Student: The target is an anti-sigma factor antagonist from Phytohabitans: MTRLTTTVRIGQRYVRLSLAGEIDLSSVDVLLRGQGEALAGAATRRLHGVVVDLDRVTFLDSTGIGVLVGGFREASAAGLTYRLENPHGAVARVLDVSGVLPTLAPPRRAA

The starting minibinder is: SVEELEAKIMQEVLKFSDFVVKEGRKVLDYADRIAELENSGSNDKELIKKHEKIIGSILEPIRKEAKKFVAKIMELGRQIEELLN

Co-folded model of the target and the binder:
Amino acid sequence: MTRLTTTVRIGQRYVRLSLAGEIDLSSVDVLLRGQGEALAGAATRRLHGVVVDLDRVTFLDSTGIGVLVGGFREASAAGLTYRLENPHGAVARVLDVSGVLPTLAPPRRAA
Amino acid sequence: SVEELEAKIMQEVLKFSDFVVKEGRKVLDYADRIAELENSGSNDKELIKKHEKIIGSILEPIRKEAKKFVAKIMELGRQIEELLN
């Protein structure tokens, strides 16, 4: 049984991949499947890209970061944007310490 | 410099990401096979257990590399903090 649920929703400009639960080694296959579906959905519909919504994610470790970075790279190779939204609490701190936030969740306003 | 250390962090992240994605896709393939076996009428519990054991053998190296990765990132982060103080 996986402790991670993925939901893909097609928006106007983006596919939204909503994640709920824990992202760790035990859910790597679930995340890879959901991420692949979101990226393929965006590509086939010629949308701008994928938004990964972390609002309901309660745990994220380094293996999860590895998969998310992989999604970013796959999106970039396909000419799609890839952006994380709504990290909070410990999840936001893990992303911050890893140094990936400027790439995966860039500031919305340019300085 | 901070910029050089930040670049090293990104290099380690990309390298670790490539490894995790490659090995994670193998896990996904075996998980798909288990789902097929569970949905079949054969009830092949021995083959399902074999696949679960293979998944475990893939996950163990990932866990080990994740620990090494975290240690590298934490040390590089510490060096950046030293330069900013």
């Amino acid at each position: 049984m996986t402790r991670l649920t993925t939901t893909v929703r097609i928006g106007q400009r983006y596919v939204r991949l909503s994640l709920a639960g824990e992202i760790d080694l035990s859910s790597v296959d679930v995340l890879l499947r959901g991420q692949g579906e979101a990226l393929a959905g965006a590509a086939t519909r010629r949308l701008h890209g994928v938004v990964v919504d972390l609002d309901r994610v309660t745990f994220l470790d380094s293996t999860g970061i590895g998969v998310l970075v992989g999604g970013f790279r796959e999106a970039s190779a396909a000419g799609l944007t890839y952006r994380l939204e709504n990290p909070h609490g410990a999840v936001a701190r893990v992303l911050d310490v890893s140094g990936v936030l400027p790439t995966l969740a860039p500031p919305r306003r340019a300085a | 410099s901070v910029e050089e250390l930040e670049a090293k962090i990104m290099q380690e992240v990309l390298k670790f990401s490539d490894f995790v994605v490659k090995e994670g896709r193998k896990v996904l393939d075996y998980a798909d096979r288990i789902a097929e076996l569970e949905n079949s009428g054969s009830n092949d519990k021995e083959l399902i257990k074999k696949h679960e054991k293979i998944i475990g053998s893939i996950l163990e190296p990932i866990r080990k590399e994740a620990k090494k990765f975290v240690a590298k990132i934490m040390e590089l982060g510490r060096q950046i903090e030293e330069l900013l103080n």

Tutor: Every structure and outcome here is a computed prediction, and none is a measurement.

Student: The binder's F16 rests against the target's S62 and T63. If F16→M were built, would it beat the starting design?

Tutor: Probably not; it is predicted to fall short, so the starting design stays as the parent. Methionine keeps T63 but loses S62, suggesting that the broad ring covers this patch better.

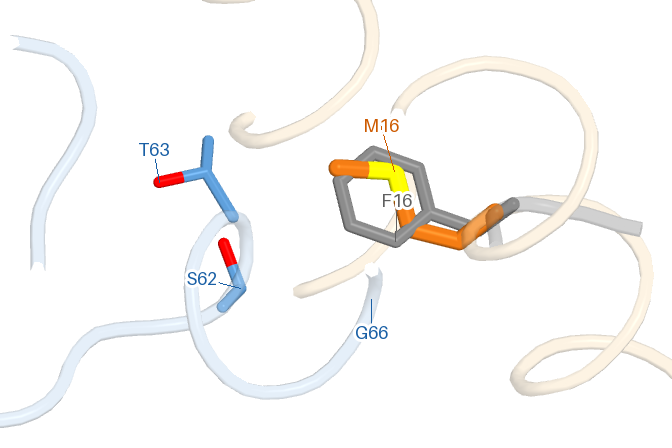
F16→M near the target's S62, T63 and G66, with the old side chain gray, the new one orange and target residues blue. Here and below, any dashes link polar atoms that lie close in one sampled model; only those that persist from model to model count as bonds in the text.

Student: R63, in the binder's second helix, lies against the target's L25. Is the R63→I mutant a stronger binder?

Tutor: No, it is predicted to be far weaker. Isoleucine still meets L25, so the contacts don't explain the drop. Arginine's long, flexible chain may fit better than a branched one.

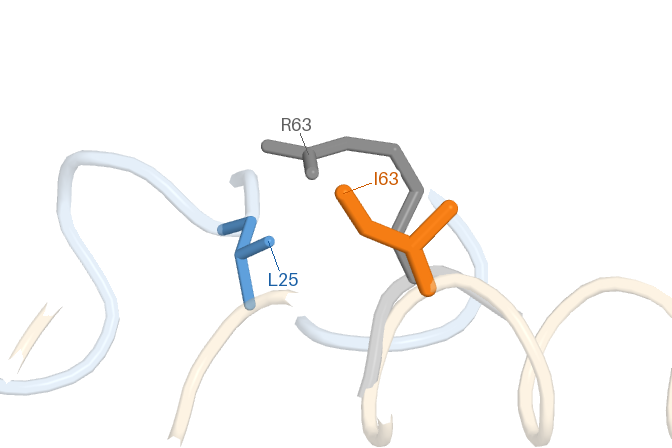
R63→I beside the target's L25.

Student: In the same helix, A66 only grazes the target's S62 and T63. Does A66→L make a better or a worse binder?

Tutor: A much worse one, by prediction. Leucine settles against S62, and the binder's V20 gains contact with the target's G66. The extra bulk may disturb how the helices sit, so added contact need not help.

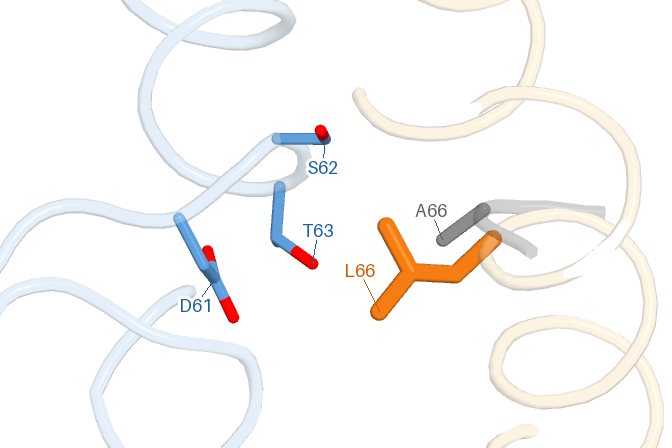
A66→L with the target's D61, S62 and T63.

Student: The binder's F69 leans on the target's S62. Is F69→M a gain, a loss or neutral for binding?

Tutor: A predicted loss. Methionine still touches S62, while the binder's F16 and V20 pick up the target's G66, and V20 also reaches its V67. These contacts offer no clear cause.

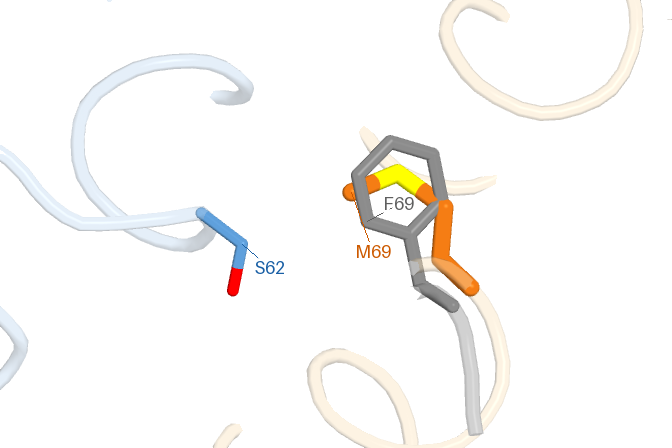
F69→M next to the target's S62.

Student: L59, in the binder's second helix, contacts the target's L25. Is binding stronger or weaker with L59→K?

Tutor: Stronger in the prediction, so this mutant becomes the parent. Lysine also lies against L25. Its carbon chain may preserve that contact while its charged tip suits the surrounding water, though the contacts alone don't explain the gain.

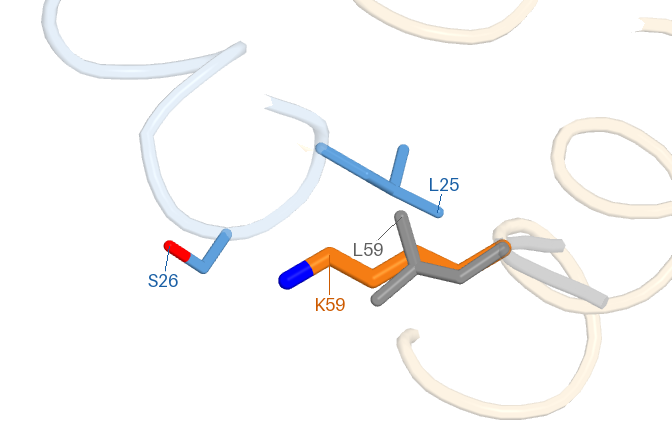
L59→K with the target's L25 and S26.

Student: R25, in the binder's first helix, forms a salt bridge with the target's E74. Does R25→K leave binding better or worse than the parent's?

Tutor: Neither; predicted binding is about equal, and arginine stays. Lysine loses the bridge and just brushes the target's L32, which suggests the bridge contributes little.

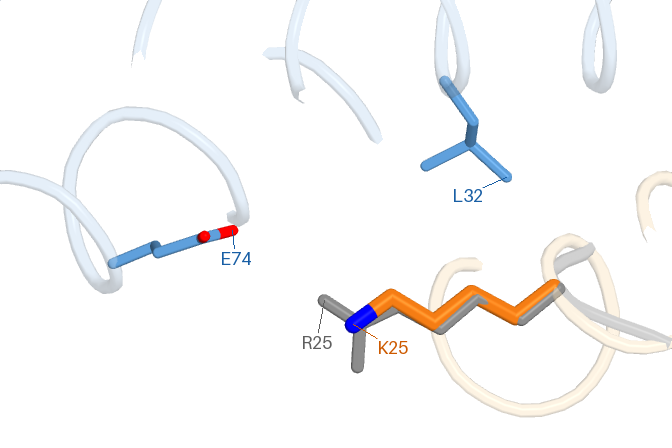
R25→K with the target's L32 and E74.

Student: S42 sits in the binder's loop, with no lasting target contact. Would S42→A outdo the parent?

Tutor: Probably not; they are expected to be even, so serine stays. Alanine makes no lasting contact either, and the loop is probably too distant to matter.

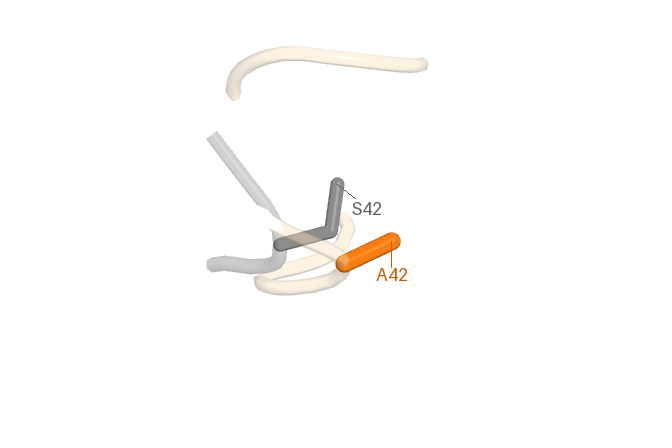
S42→A, with no target residue close enough to show.

Student: I9, in the binder's first helix, lightly touches the target's S98. Does the I9→K mutant bind more strongly?

Tutor: Yes, it is predicted to, and K9 joins K59 in the parent. Lysine hydrogen-bonds to the backbone of the target's V97. The binder's V13 also gains contact with the target's V100, and the binder's I73 with V97. The new bond, impossible for isoleucine's side chain, plausibly anchors this end of the interface.

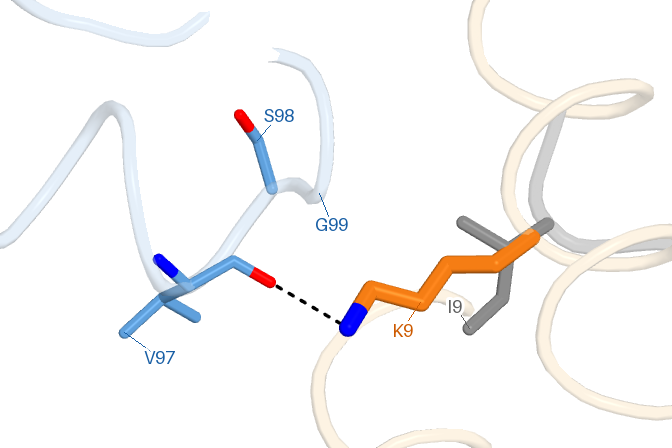
I9→K beside the target's V97, S98 and G99.

Student: The binder's L14 lies along the target's R73. Does L14→G improve the binder or worsen it?

Tutor: It worsens predicted binding. Glycine makes a backbone hydrogen bond to R73, but that apparently cannot replace leucine's packing. Glycine may also loosen the first helix.

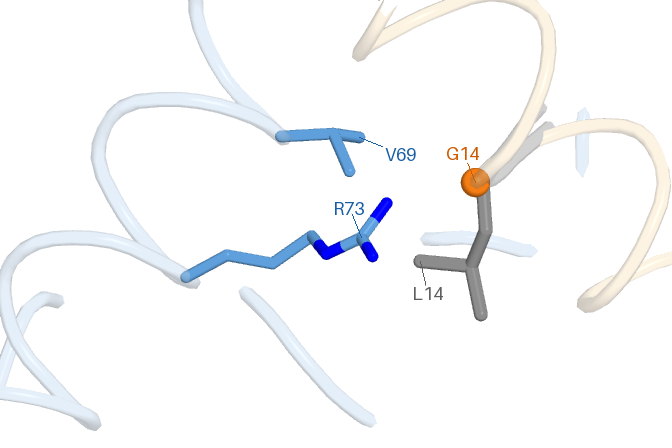
L14→G with the target's V69 and R73.

Student: The binder's S42 still has no stable contact with the target. On this parent, is S42→A a gain, a loss or neutral?

Tutor: Neutral again in the prediction, and it is not kept. Alanine likewise stays clear of the target.

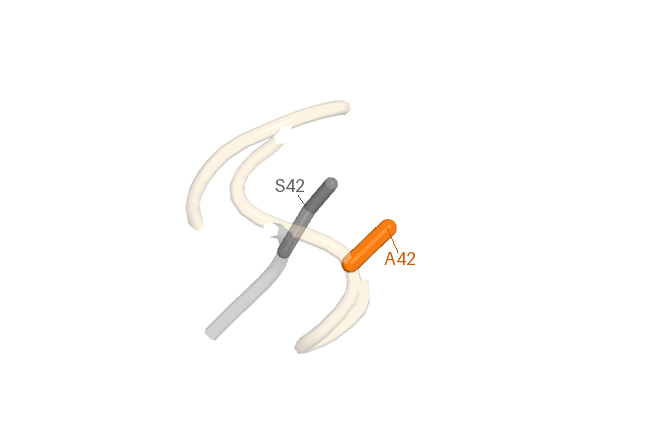
S42→A in the binder's loop, with no target residue nearby.

Student: I62, in the binder's second helix, nestles against the target's L25. Which word fits binding with I62→K, stronger or weaker?

Tutor: Weaker, and predicted to be so by a wide margin. The mutant cannot be placed reliably on the target, so its contacts are unknown. A likely cause is the cost of burying a charge at a hydrophobic contact.

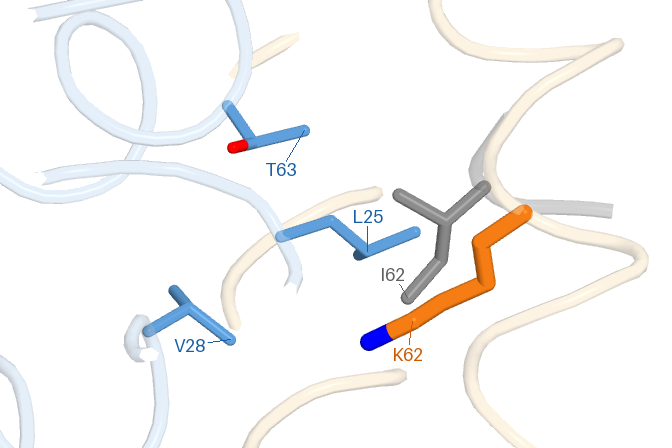
I62→K with the target's L25, V28 and T63.

Student: The binder's R25 still pairs with the target's E74. With K9 in place, does R25→K bind better or worse than the parent?

Tutor: Neither; modelled binding is much the same, so R25 remains. Lysine again gives up the bridge and skims the target's L32, reinforcing the idea that this pairing is dispensable.

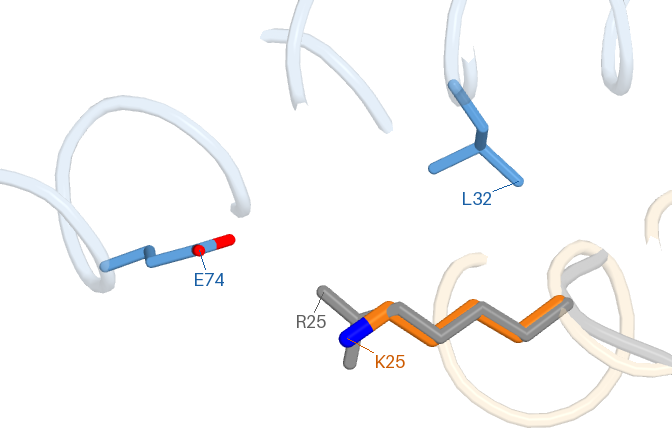
R25→K near the target's L32 and E74.

Student: D18, in the binder's first helix, makes a salt bridge with the target's R73. Would a D18→N mutant beat the parent?

Tutor: Probably not; they are predicted to be level, and the parent stands. Neutral asparagine only grazes R73. The bridge may be worth little because water competes for exposed charges.

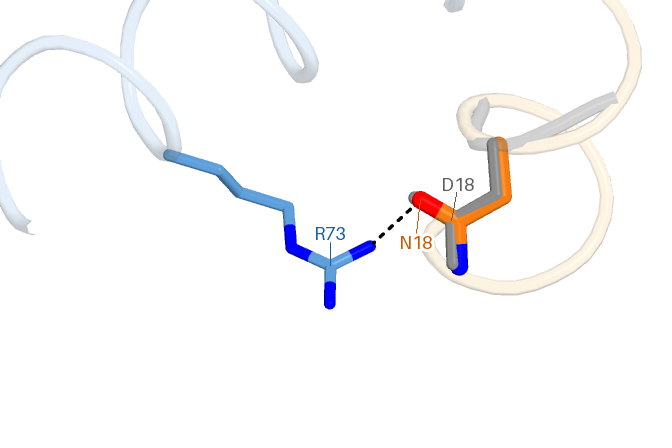
D18→N beside the target's R73.

Student: V20, in that same binder helix, makes only glancing contact with the target's T63 and V67. Is V20→A a stronger binder?

Tutor: No, its predicted binding is far weaker. Alanine has no persistent target contact. Valine may fill space between the binder's helices and the target, mattering more than its light touch suggests.

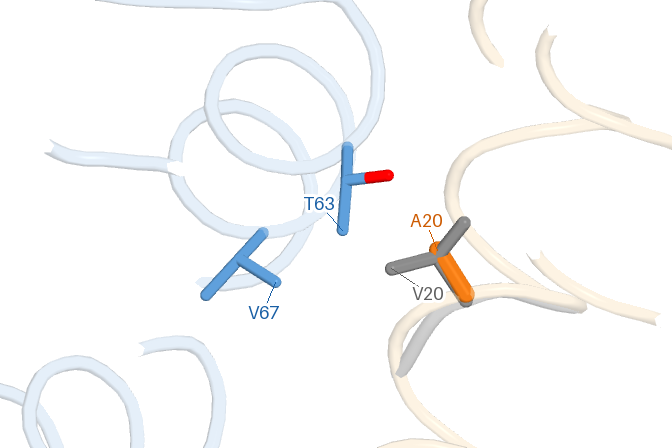
V20→A with the target's T63 and V67.

Student: Back at the binder's F69, which rests on the target's S62, does F69→L make a better or a worse binder?

Tutor: Neither; it is predicted to stay comparable, and F69 is retained. Leucine hardly reaches S62, but the binder's M10 now meets the target's T103, and the binder's F16 and V20 meet the target's G66. The ring seems optional, and leucine may fill the space more firmly than flexible methionine.

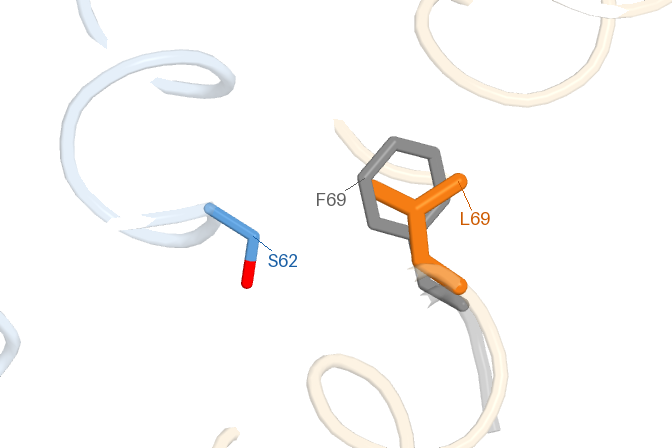
F69→L next to the target's S62.

Student: The binder's F16 covers the target's S62 and T63. How would you label F16→I: gain, loss or neutral?

Tutor: A loss in predicted binding. Isoleucine holds no steady contact with the target. Since methionine also falls short, the position seems to need the ring's reach and breadth as well as hydrophobicity.

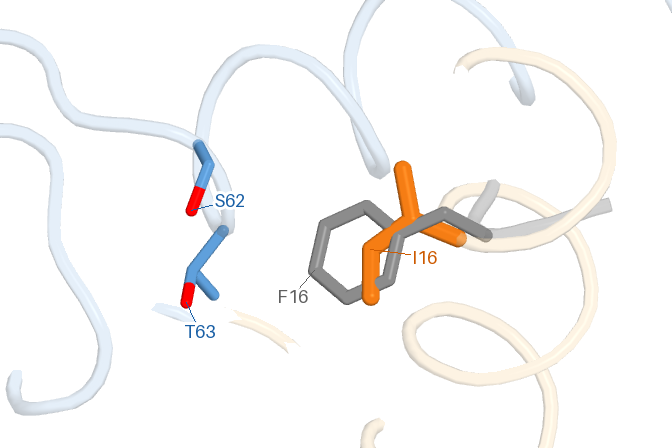
F16→I with the target's S62 and T63.

Student: I73, in the binder's second helix, presses on the target's V97. Is binding stronger or weaker with I73→K?

Tutor: Neither; it is computed to be about equal, so the mutation is dropped. Lysine lies against the target's S98 and hydrogen-bonds to it, while the binder's V13 loses the target's V100. The gains and losses may cancel.

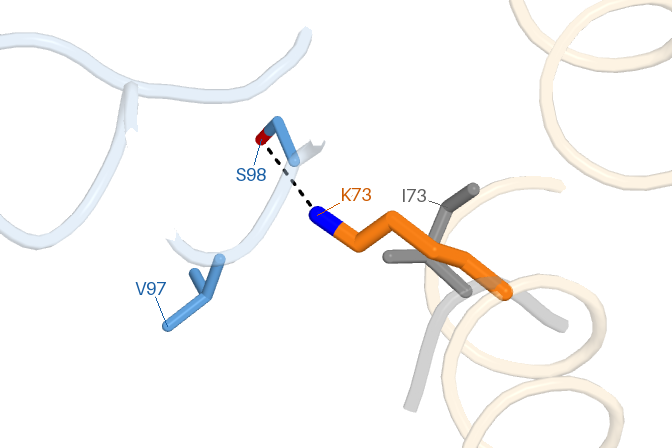
I73→K beside the target's V97 and S98.

Student: Which design comes out best overall?

Tutor: The one carrying I9→K + L59→K. It is predicted to bind far better than the start, with a confidently modelled interface. Its sequence is: SVEELEAKKMQEVLKFSDFVVKEGRKVLDYADRIAELENSGSNDKELIKKHEKIIGSIKEPIRKEAKKFVAKIMELGRQIEELLN

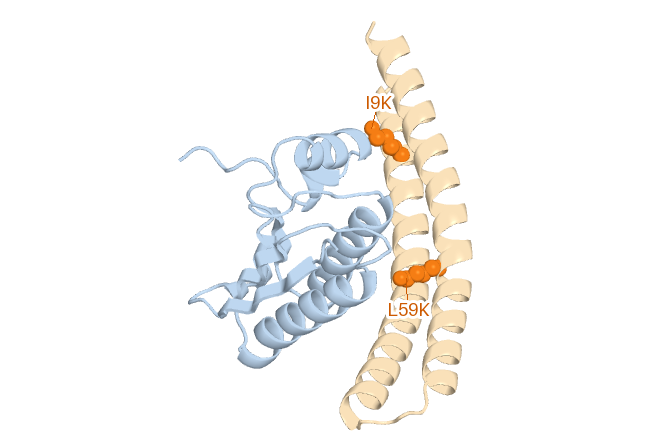
The whole complex, with the target pale blue, the binder pale orange and the side chains of I9→K + L59→K as orange spheres.

Student: What does this target want from a binder?

Tutor: The predictions favor hydrophobic packing flanked by well-placed lysines. On the binder's first helix, they favor aromatic F16 over the target's S62 and T63, V20 near its T63 and V67, L14 along its R73, and K9 bonding to its V97 backbone. The binder's V13 and S17 also sit against the target, around its V69, but no mutant tests them.

On the binder's second helix, the predictions favor hydrophobic I62 and the long, charged K59 and R63, all around the target's L25. Binder position 66 does better with small alanine than with leucine, and 69 with phenylalanine or leucine than with methionine. The salt bridges from the binder's D18 and R25 each appear dispensable, and its positions 42 and 73 tolerate the mutations tried.

Above all, the predictions argue against lysine at binder position 62, isoleucine at 63, extra bulk at 66 and a smaller side chain at 20. Losing the ring at 16 or putting glycine at 14 also carries a predicted cost.